The target is a DNA-binding XRE family transcriptional regulator from Kaistia, possibly just one domain of it.

Target sequence: MMSFVDVPTTTVVEGDTDPALADRVMAGRLQGVSALQALREARALSTTTLARLSGVAHDEIVAAESGKPIGVVERQALAAALDVPADMIKA

Starting minibinder: SIKDIVDFILSLIFWLFRRGIFNLEEEIERLLNRIDNSPYSPDTIDRFFELIRDRVEREARRTRDPAYRRALRKIDRAQRRFRRRYRRRRRRR

The two are predicted to dock like this:
């Protein structure tokens, strides 16, 4: 017997319907954190969780939040994990 | 640069608005309030208002969605209130 019930995995995205998301991003950006860090923190993700979700190495995420350039492949993976267009994540 | 900050924040707001998630006017008002209450200098705050107005105006022209025109009216009112306060503080000696 299956010990769990099939649950719809298509979540109408709770983060996308959160009216405070943009406000949390603004708070971070206005305090000087990078776009990547502002998005990650606004979605309440640790750097470790973002690494797991995106497949981007944890050290690369930390470096990117400190201002190091982000490669095209890494930018696309991070954007997908954060559910935003890739052009919002820039070097 | 403060232009990069404004462009990023507004791109996110516009993208979420286009997905049907928020009231554009409310999110713009939240942004204006944060800037108006920020520790930035008055000249920097005024520059933020100008950059926000310019970016929202471009989106209004591109989309023809009246929500952007309504947001522009809120921006104009907030900037006028700010400039009146700024002029009063400059006059005090």
């Amino acid at each position: 017997m299956m010990s769990f019930v099939d649950v719809p995995t298509t979540t109408v995205v709770e983060g996308d319907t959160d009216p405070a998301l943009a406000d949390r991003v603004m708070a971070g950006r206005l305090q000087g954190v990078s776009a990547l860090q502002a998005l990650r923190e606004a979605r309440a993700l640790s750097t470790t969780t973002l690494a797991r979700l995106s497949g981007v190495a944890h050290d690369e995420i930390v470096a990117a939040e400190s201002g190091k350039p982000i490669g095209v492949v890494e930018r696309q993976a991070l954007a997908a994990a954060l559910d935003v267009p890739a052009d919002m994540i820039k070097a | 640069s403060i232009k990069d900050i404004v462009d990023f924040i507004l791109s996110l707001i516009f993208w979420l608005f286009r997905r049907g998630i928020f009231n554009l006017e409310e999110e713009i008002e939240r942004l204006l309030n944060r800037i108006d209450n920020s520790p930035y200098s008055p000249d920097t705050i005024d520059r933020f208002f100008e950059l926000i107005r310019d970016r929202v105006e471009r989106e209004a022209r591109r989309t023809r969605d009246p929500a952007y025109r309504r947001a522009l009216r809120k921006i104009d009112r907030a900037q006028r209130r700010f400039r009146r306060r700024y002029r009063r503080r400059r006059r005090r000696r």

Every structure and outcome here is a computational prediction, and none has been measured.

## Round 1: W15->I

Problem: W15, in the binder's first helix, rests against the target's D83, V84, P85 and M88. Is predicted binding impaired by W15->I?

Solution: Yes, severely, so the starting design remains the parent sequence. Isoleucine reaches only P85 and M88. It is hydrophobic, but probably too small to cover this patch as tryptophan's broad double ring does.

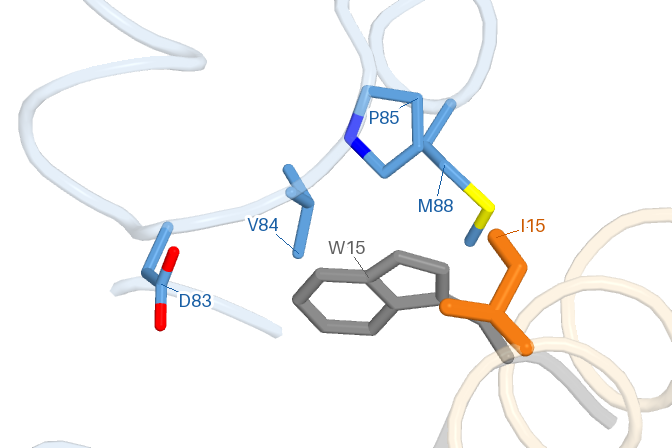
W15->I beside target D83, V84, P85 and M88, with the old side chain gray, the new one orange and target residues blue. Each close-up shows one of several predicted models, with close polar atoms joined by dashes; the text counts only contacts that most of the models share.

## Round 2: R30->H

Problem: R30, in the binder's second helix, only grazes the target's D23 and M26. Could you tell me whether R30->H improves predicted affinity?

Solution: No, it holds steady, and the swap is not kept. Histidine makes no lasting target contact, and binder R19 loses its salt bridge to target D16. Neither that bridge nor the arginine at position 30 seems to contribute much.

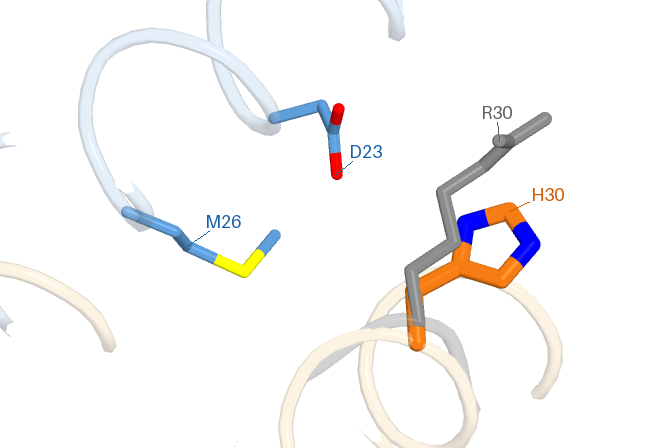
R30->H near target D23 and M26.

## Round 3: L12->I

Problem: The binder's L12, in helix 1, sits against target V25 and M88. How does the L12->I variant compare with the parent sequence in predicted affinity?

Solution: It matches it closely, and leucine stays. Isoleucine keeps M88 but loses V25, while binder S11 picks up M88. The position appears to tolerate a different hydrophobic shape of the same size.

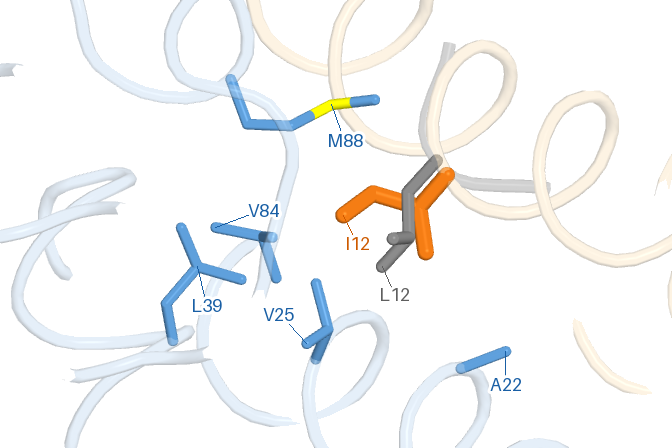
L12->I among target A22, V25, L39, V84 and M88.

## Round 4: I35->F

Problem: I35, in binder helix 2, leans on the target's L30. Where does I35->F land relative to the parent sequence in predicted binding?

Solution: On par, so it is not adopted. Phenylalanine touches both L30 and M26 on the target, but contacts shift elsewhere, with binder W15 losing target M88. A larger hydrophobic group seems to fit, with gains and losses perhaps cancelling.

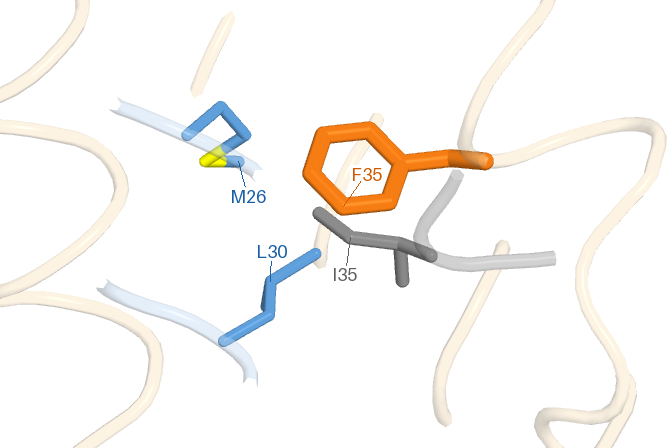
I35->F beside target M26 and L30.

## Round 5: W15->N

Problem: Binder W15 covers the target's D83, V84, P85 and M88. Does W15->N improve predicted binding?

Solution: No, it makes it far worse, and tryptophan stays. Asparagine touches only P85. A small polar amide is probably a poor cover for the largely nonpolar surface of valine, proline and methionine.

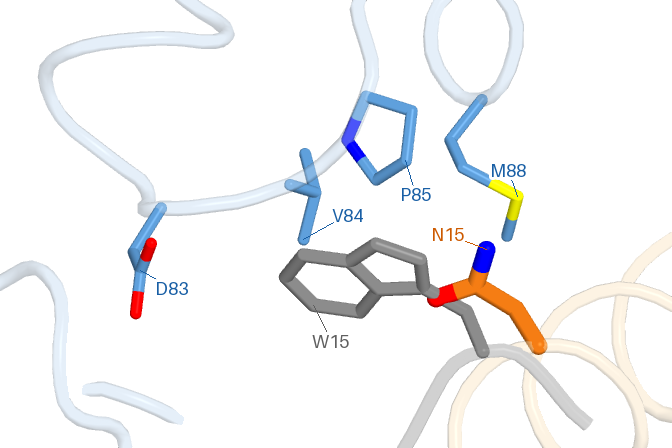
W15->N beside target D83, V84, P85 and M88.

## Round 6: R34->H

Problem: R34, in binder helix 2, forms a salt bridge with target D23 and lies against M26, A27 and L30. Is predicted binding impaired by R34->H?

Solution: Not at all; it's enhanced, and this variant becomes the parent sequence. Histidine hydrogen-bonds to D23 and still meets A27 and L30, while binder I5 also gains target L30. The compact ring may satisfy the aspartate while giving up less flexibility than a long arginine.

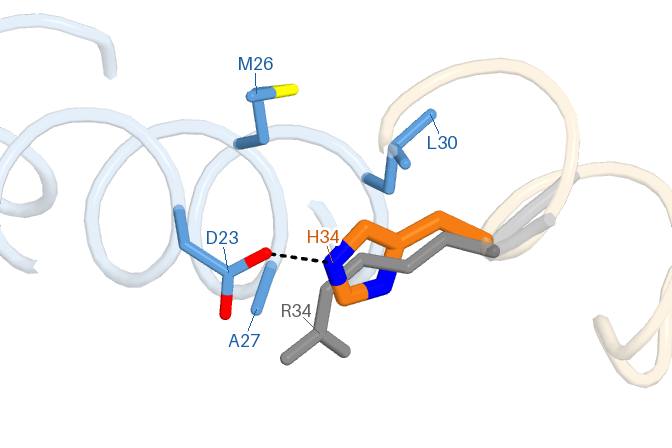
R34->H with target D23, M26, A27 and L30.

## Round 7: F8->I

Problem: F8, in binder helix 1, nestles among the target's V25, R29, A35, L39 and M88. Could you tell me whether F8->I improves predicted affinity?

Solution: No, it drops sharply, and the swap is discarded. Isoleucine retains only A35 and M88, and binder I5 and I9 both lose target L30. The aromatic ring likely fills a pocket that the shorter side chain leaves partly empty.

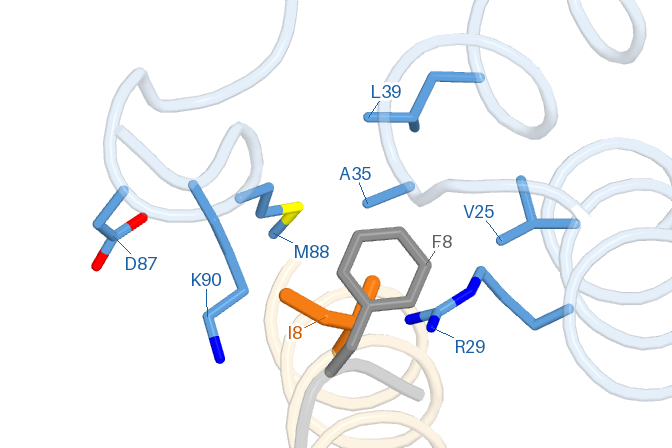
F8->I among target V25, R29, A35, L39, D87, M88 and K90.

## Round 8: I35->T

Problem: The binder's I35 rests on target L30. How does the I35->T variant compare with the parent sequence in predicted affinity?

Solution: It falls far short and is dropped. Threonine has no stable contact with the target, and binder I5 also slips off target L30. Since phenylalanine was tolerated here, the requirement seems to be hydrophobic bulk, which small, polar threonine lacks.

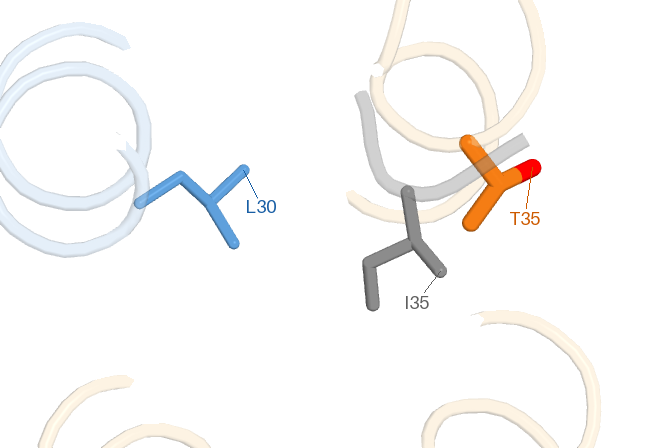
I35->T beside target L30.

## Round 9: I21->L

Problem: I21, in the loop after the binder's first helix, touches target T17. Where does I21->L land relative to the parent sequence in predicted binding?

Solution: On par, so the parent sequence stands. Leucine trades T17 for the neighboring D18. At this polar edge of the site, one greasy side chain is apparently as good as the other.

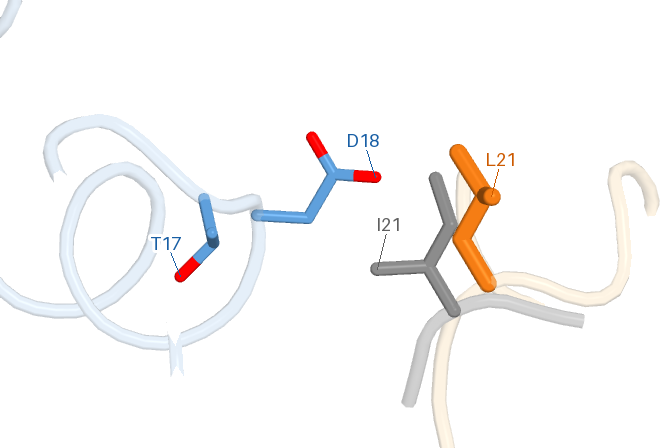
I21->L near target T17 and D18.

## Round 10: L31->I

Problem: L31, in binder helix 2, presses against target M26. Does L31->I improve predicted binding?

Solution: No, it makes it worse, and leucine stays. Isoleucine still touches M26, but helix 1 rearranges its contacts: binder I9 loses target R29 and L30 and gains V25. Branching closer to the backbone may alter how the two binder helices sit together.

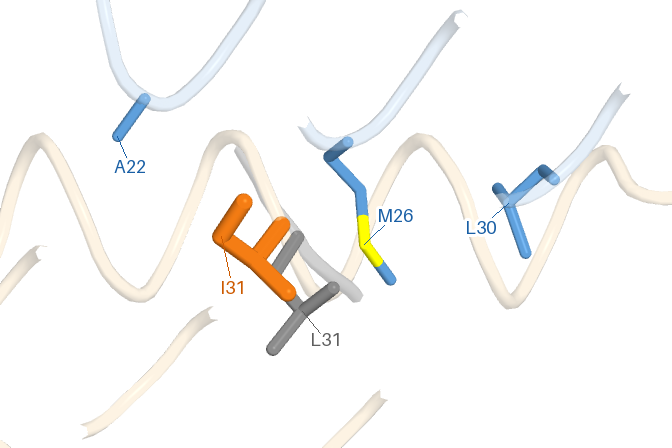
L31->I near target A22, M26 and L30.

## Round 11: F48->W

Problem: F48, in the binder's third helix, contacts target L30. Is predicted binding impaired by F48->W?

Solution: Yes, badly, and the swap is rejected. Tryptophan still reaches L30, but binder H34 loses its hydrogen bond to target D23, and binder I5 and W15 lose contacts too. The bigger ring plausibly crowds this spot and displaces other parts of the interface.

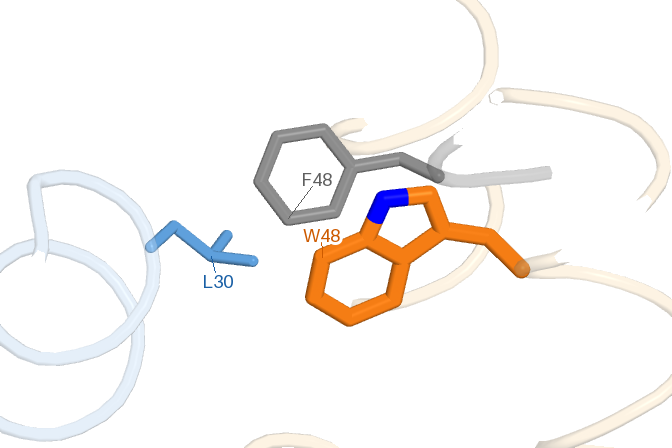
F48->W beside target L30.

## Round 12: S11->E

Problem: S11, in binder helix 1, just brushes target M88. Could you tell me whether S11->E improves predicted affinity?

Solution: No, it is steady, and serine stays. Glutamate makes the same glancing contact. The position probably faces enough solvent to carry a charge without cost or benefit.

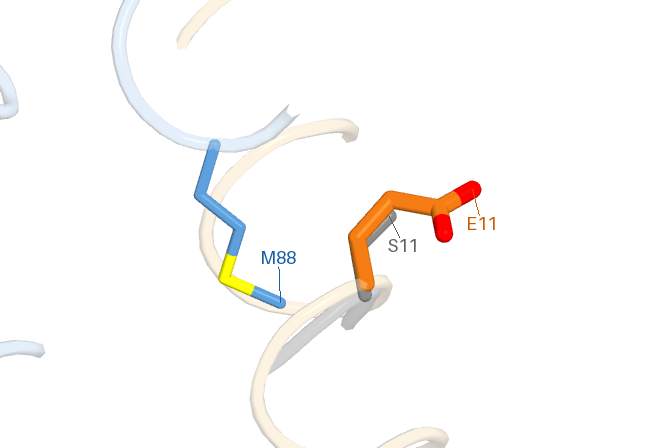
S11->E near target M88.

## Round 13: R30->Y

Problem: Binder R30 has only marginal contact with target D23 and M26. How does the R30->Y variant compare with the parent sequence in predicted affinity?

Solution: It falls short and is set aside. Tyrosine lies against both residues, but binder H34 loses its hydrogen bond to D23, and binder E27 ends up near that aspartate, like charge facing like. Histidine stayed clear of the target and was harmless, so tyrosine's intrusion around D23 may be the trouble.

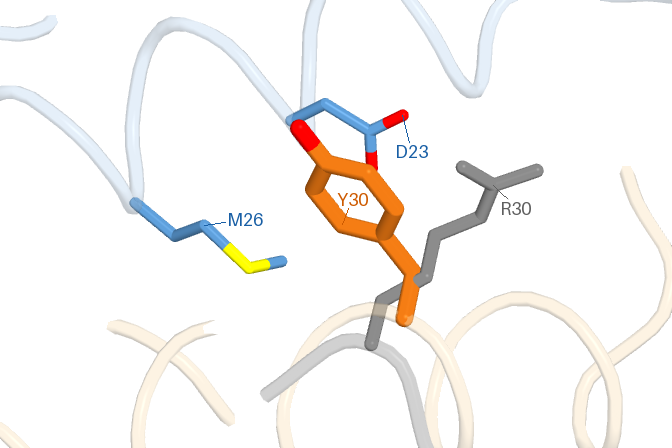
R30->Y beside target D23 and M26.

## Round 14: I9->W

Problem: I9, in binder helix 1, meets the target's M26, R29 and L30. Where does I9->W land relative to the parent sequence in predicted binding?

Solution: Far below it, so isoleucine stays. The prediction cannot place this binder reliably, leaving no new contacts to interpret. Tryptophan may simply be too large for this central position.

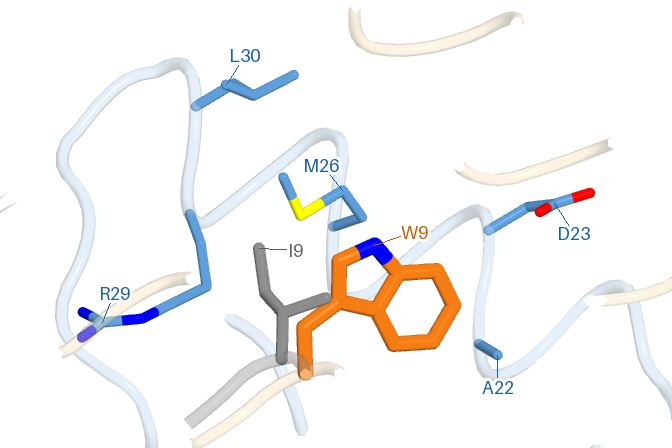
I9->W with target A22, D23, M26, R29 and L30.

## Round 15: W15->R

Problem: In the current parent sequence, binder W15 lies over target V84, P85 and M88. Does W15->R improve predicted binding?

Solution: No, it makes it much worse, and the swap is discarded. No trustworthy bound arrangement emerges. The target has aspartates nearby, but a flexible, charged chain seems unable to replace a broad ring on the nonpolar patch.

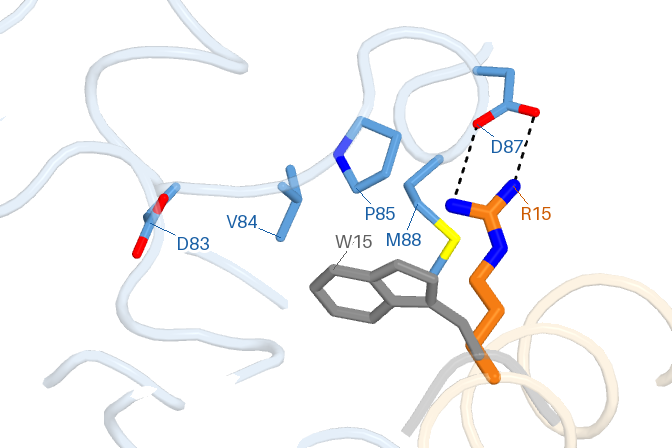
W15->R with target D83, V84, P85, D87 and M88.

## Round 16: W15->H

Problem: Binder W15 spans target V84, P85 and M88. Is predicted binding impaired by W15->H?

Solution: Yes, though less drastically than by the earlier swaps here, and tryptophan stays. Histidine touches only P85, while binder R19 gains a salt bridge to target D83. That bridge or the flat ring may soften the loss, but histidine appears too small and polar to do tryptophan's job.

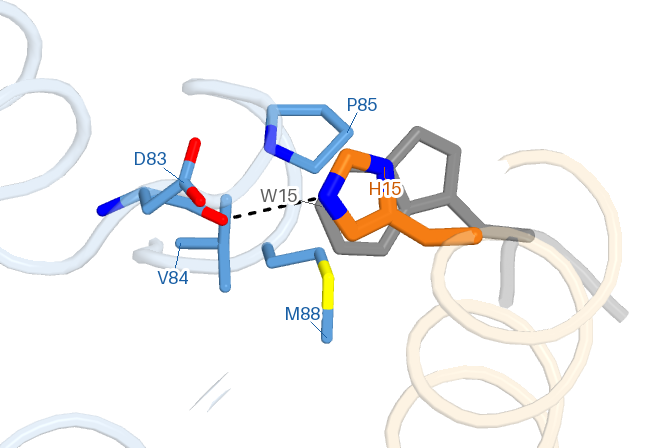
W15->H beside target D83, V84, P85 and M88.

## Round 17: I9->L

Problem: The binder's I9 sits against target M26, R29 and L30. Could you tell me whether I9->L improves predicted affinity?

Solution: Yes, it improves, and the parent sequence now carries I9->L/R34->H. Leucine keeps all three contacts and adds target V25, although binder I5 loses target L30. Branching one carbon farther out likely extends its reach without tryptophan's bulk, and leucine also suits a helix well.

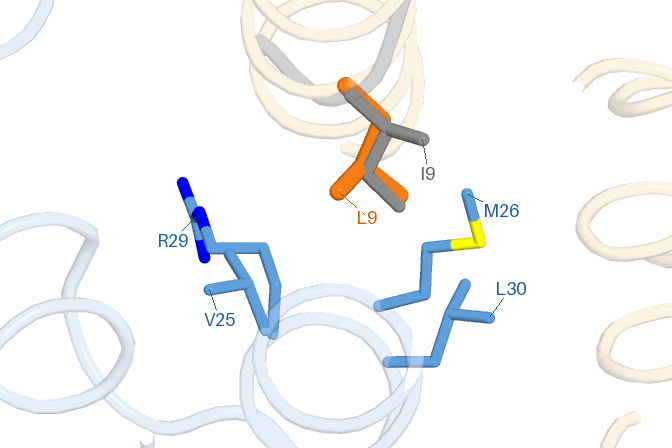
I9->L among target V25, M26, R29 and L30.

## Round 18: L16->A

Problem: L16, in binder helix 1, touches target D18. How does the L16->A variant compare with the parent sequence in predicted affinity?

Solution: It falls short, so leucine is retained. Alanine makes no persistent target contact, binder W15 loses target M88, and binder H34 loses its hydrogen bond to target D23. Leucine may help hold the surrounding interface in position, beyond its own modest contact.

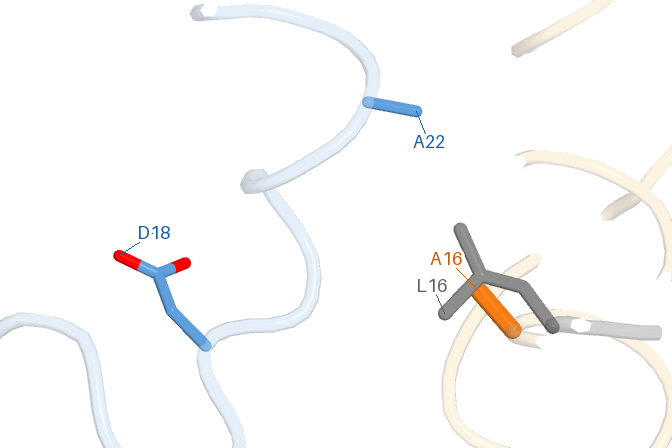
L16->A near target D18 and A22.

## Round 19: I21->R

Problem: In the current parent sequence, the binder's loop residue I21 has no consistent contact with the target. Where does I21->R land relative to that parent in predicted binding?

Solution: Above it, and the swap is kept. Arginine only skims target D18, so direct contacts do not explain the gain. A positive charge near this acidic stretch may help, which would also fit the neutral result with uncharged leucine.

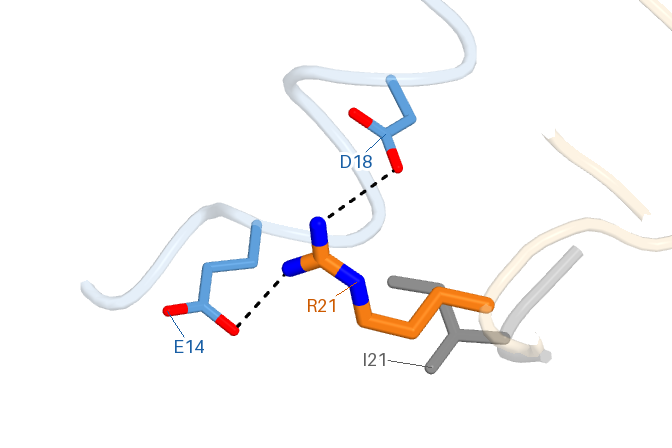
I21->R near target E14 and D18.

## What this target wants

The best design carries I9->L/I21->R/R34->H. It is predicted to bind far better than the starting design, with a confidently modelled interface.

Final sequence: SIKDIVDFLLSLIFWLFRRGRFNLEEEIERLLNHIDNSPYSPDTIDRFFELIRDRVEREARRTRDPAYRRALRKIDRAQRRFRRRYRRRRRRR

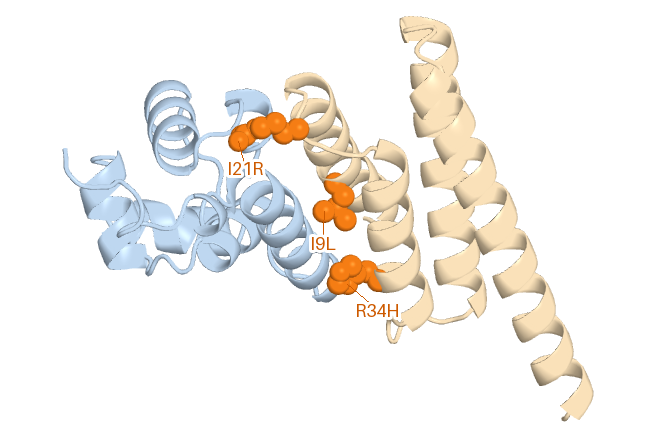
The final complex, with the target pale blue, the binder pale orange and the side chains that differ from the start as orange spheres.

The predictions favor a well-fitted hydrophobic face on binder helix 1. F8 fills the pocket formed by the target's V25, R29, A35, L39 and M88, and W15 covers target V84, P85 and M88. Both appear to need their large aromatic rings. Binder position 9 does best with leucine among the residues tried, while position 12 accepts leucine or isoleucine and position 16 prefers leucine to alanine.

The target's M26 and L30 form the other focus. Binder position 31 favors leucine over isoleucine against M26. Around target L30, binder position 35 wants a sizeable hydrophobic residue and position 48 prefers phenylalanine to tryptophan. Binder Y40, never varied, hydrogen-bonds to the backbone of that same leucine.

At the polar rim, the predictions favor histidine at binder position 34, hydrogen-bonded to target D23, and arginine at position 21, near target D18. They disfavor smaller or polar replacements for the binder's aromatic anchors, threonine at 35, tryptophan at 9 or 48, and tyrosine at 30, where added contact comes at the expense of the hydrogen bond to the target's D23.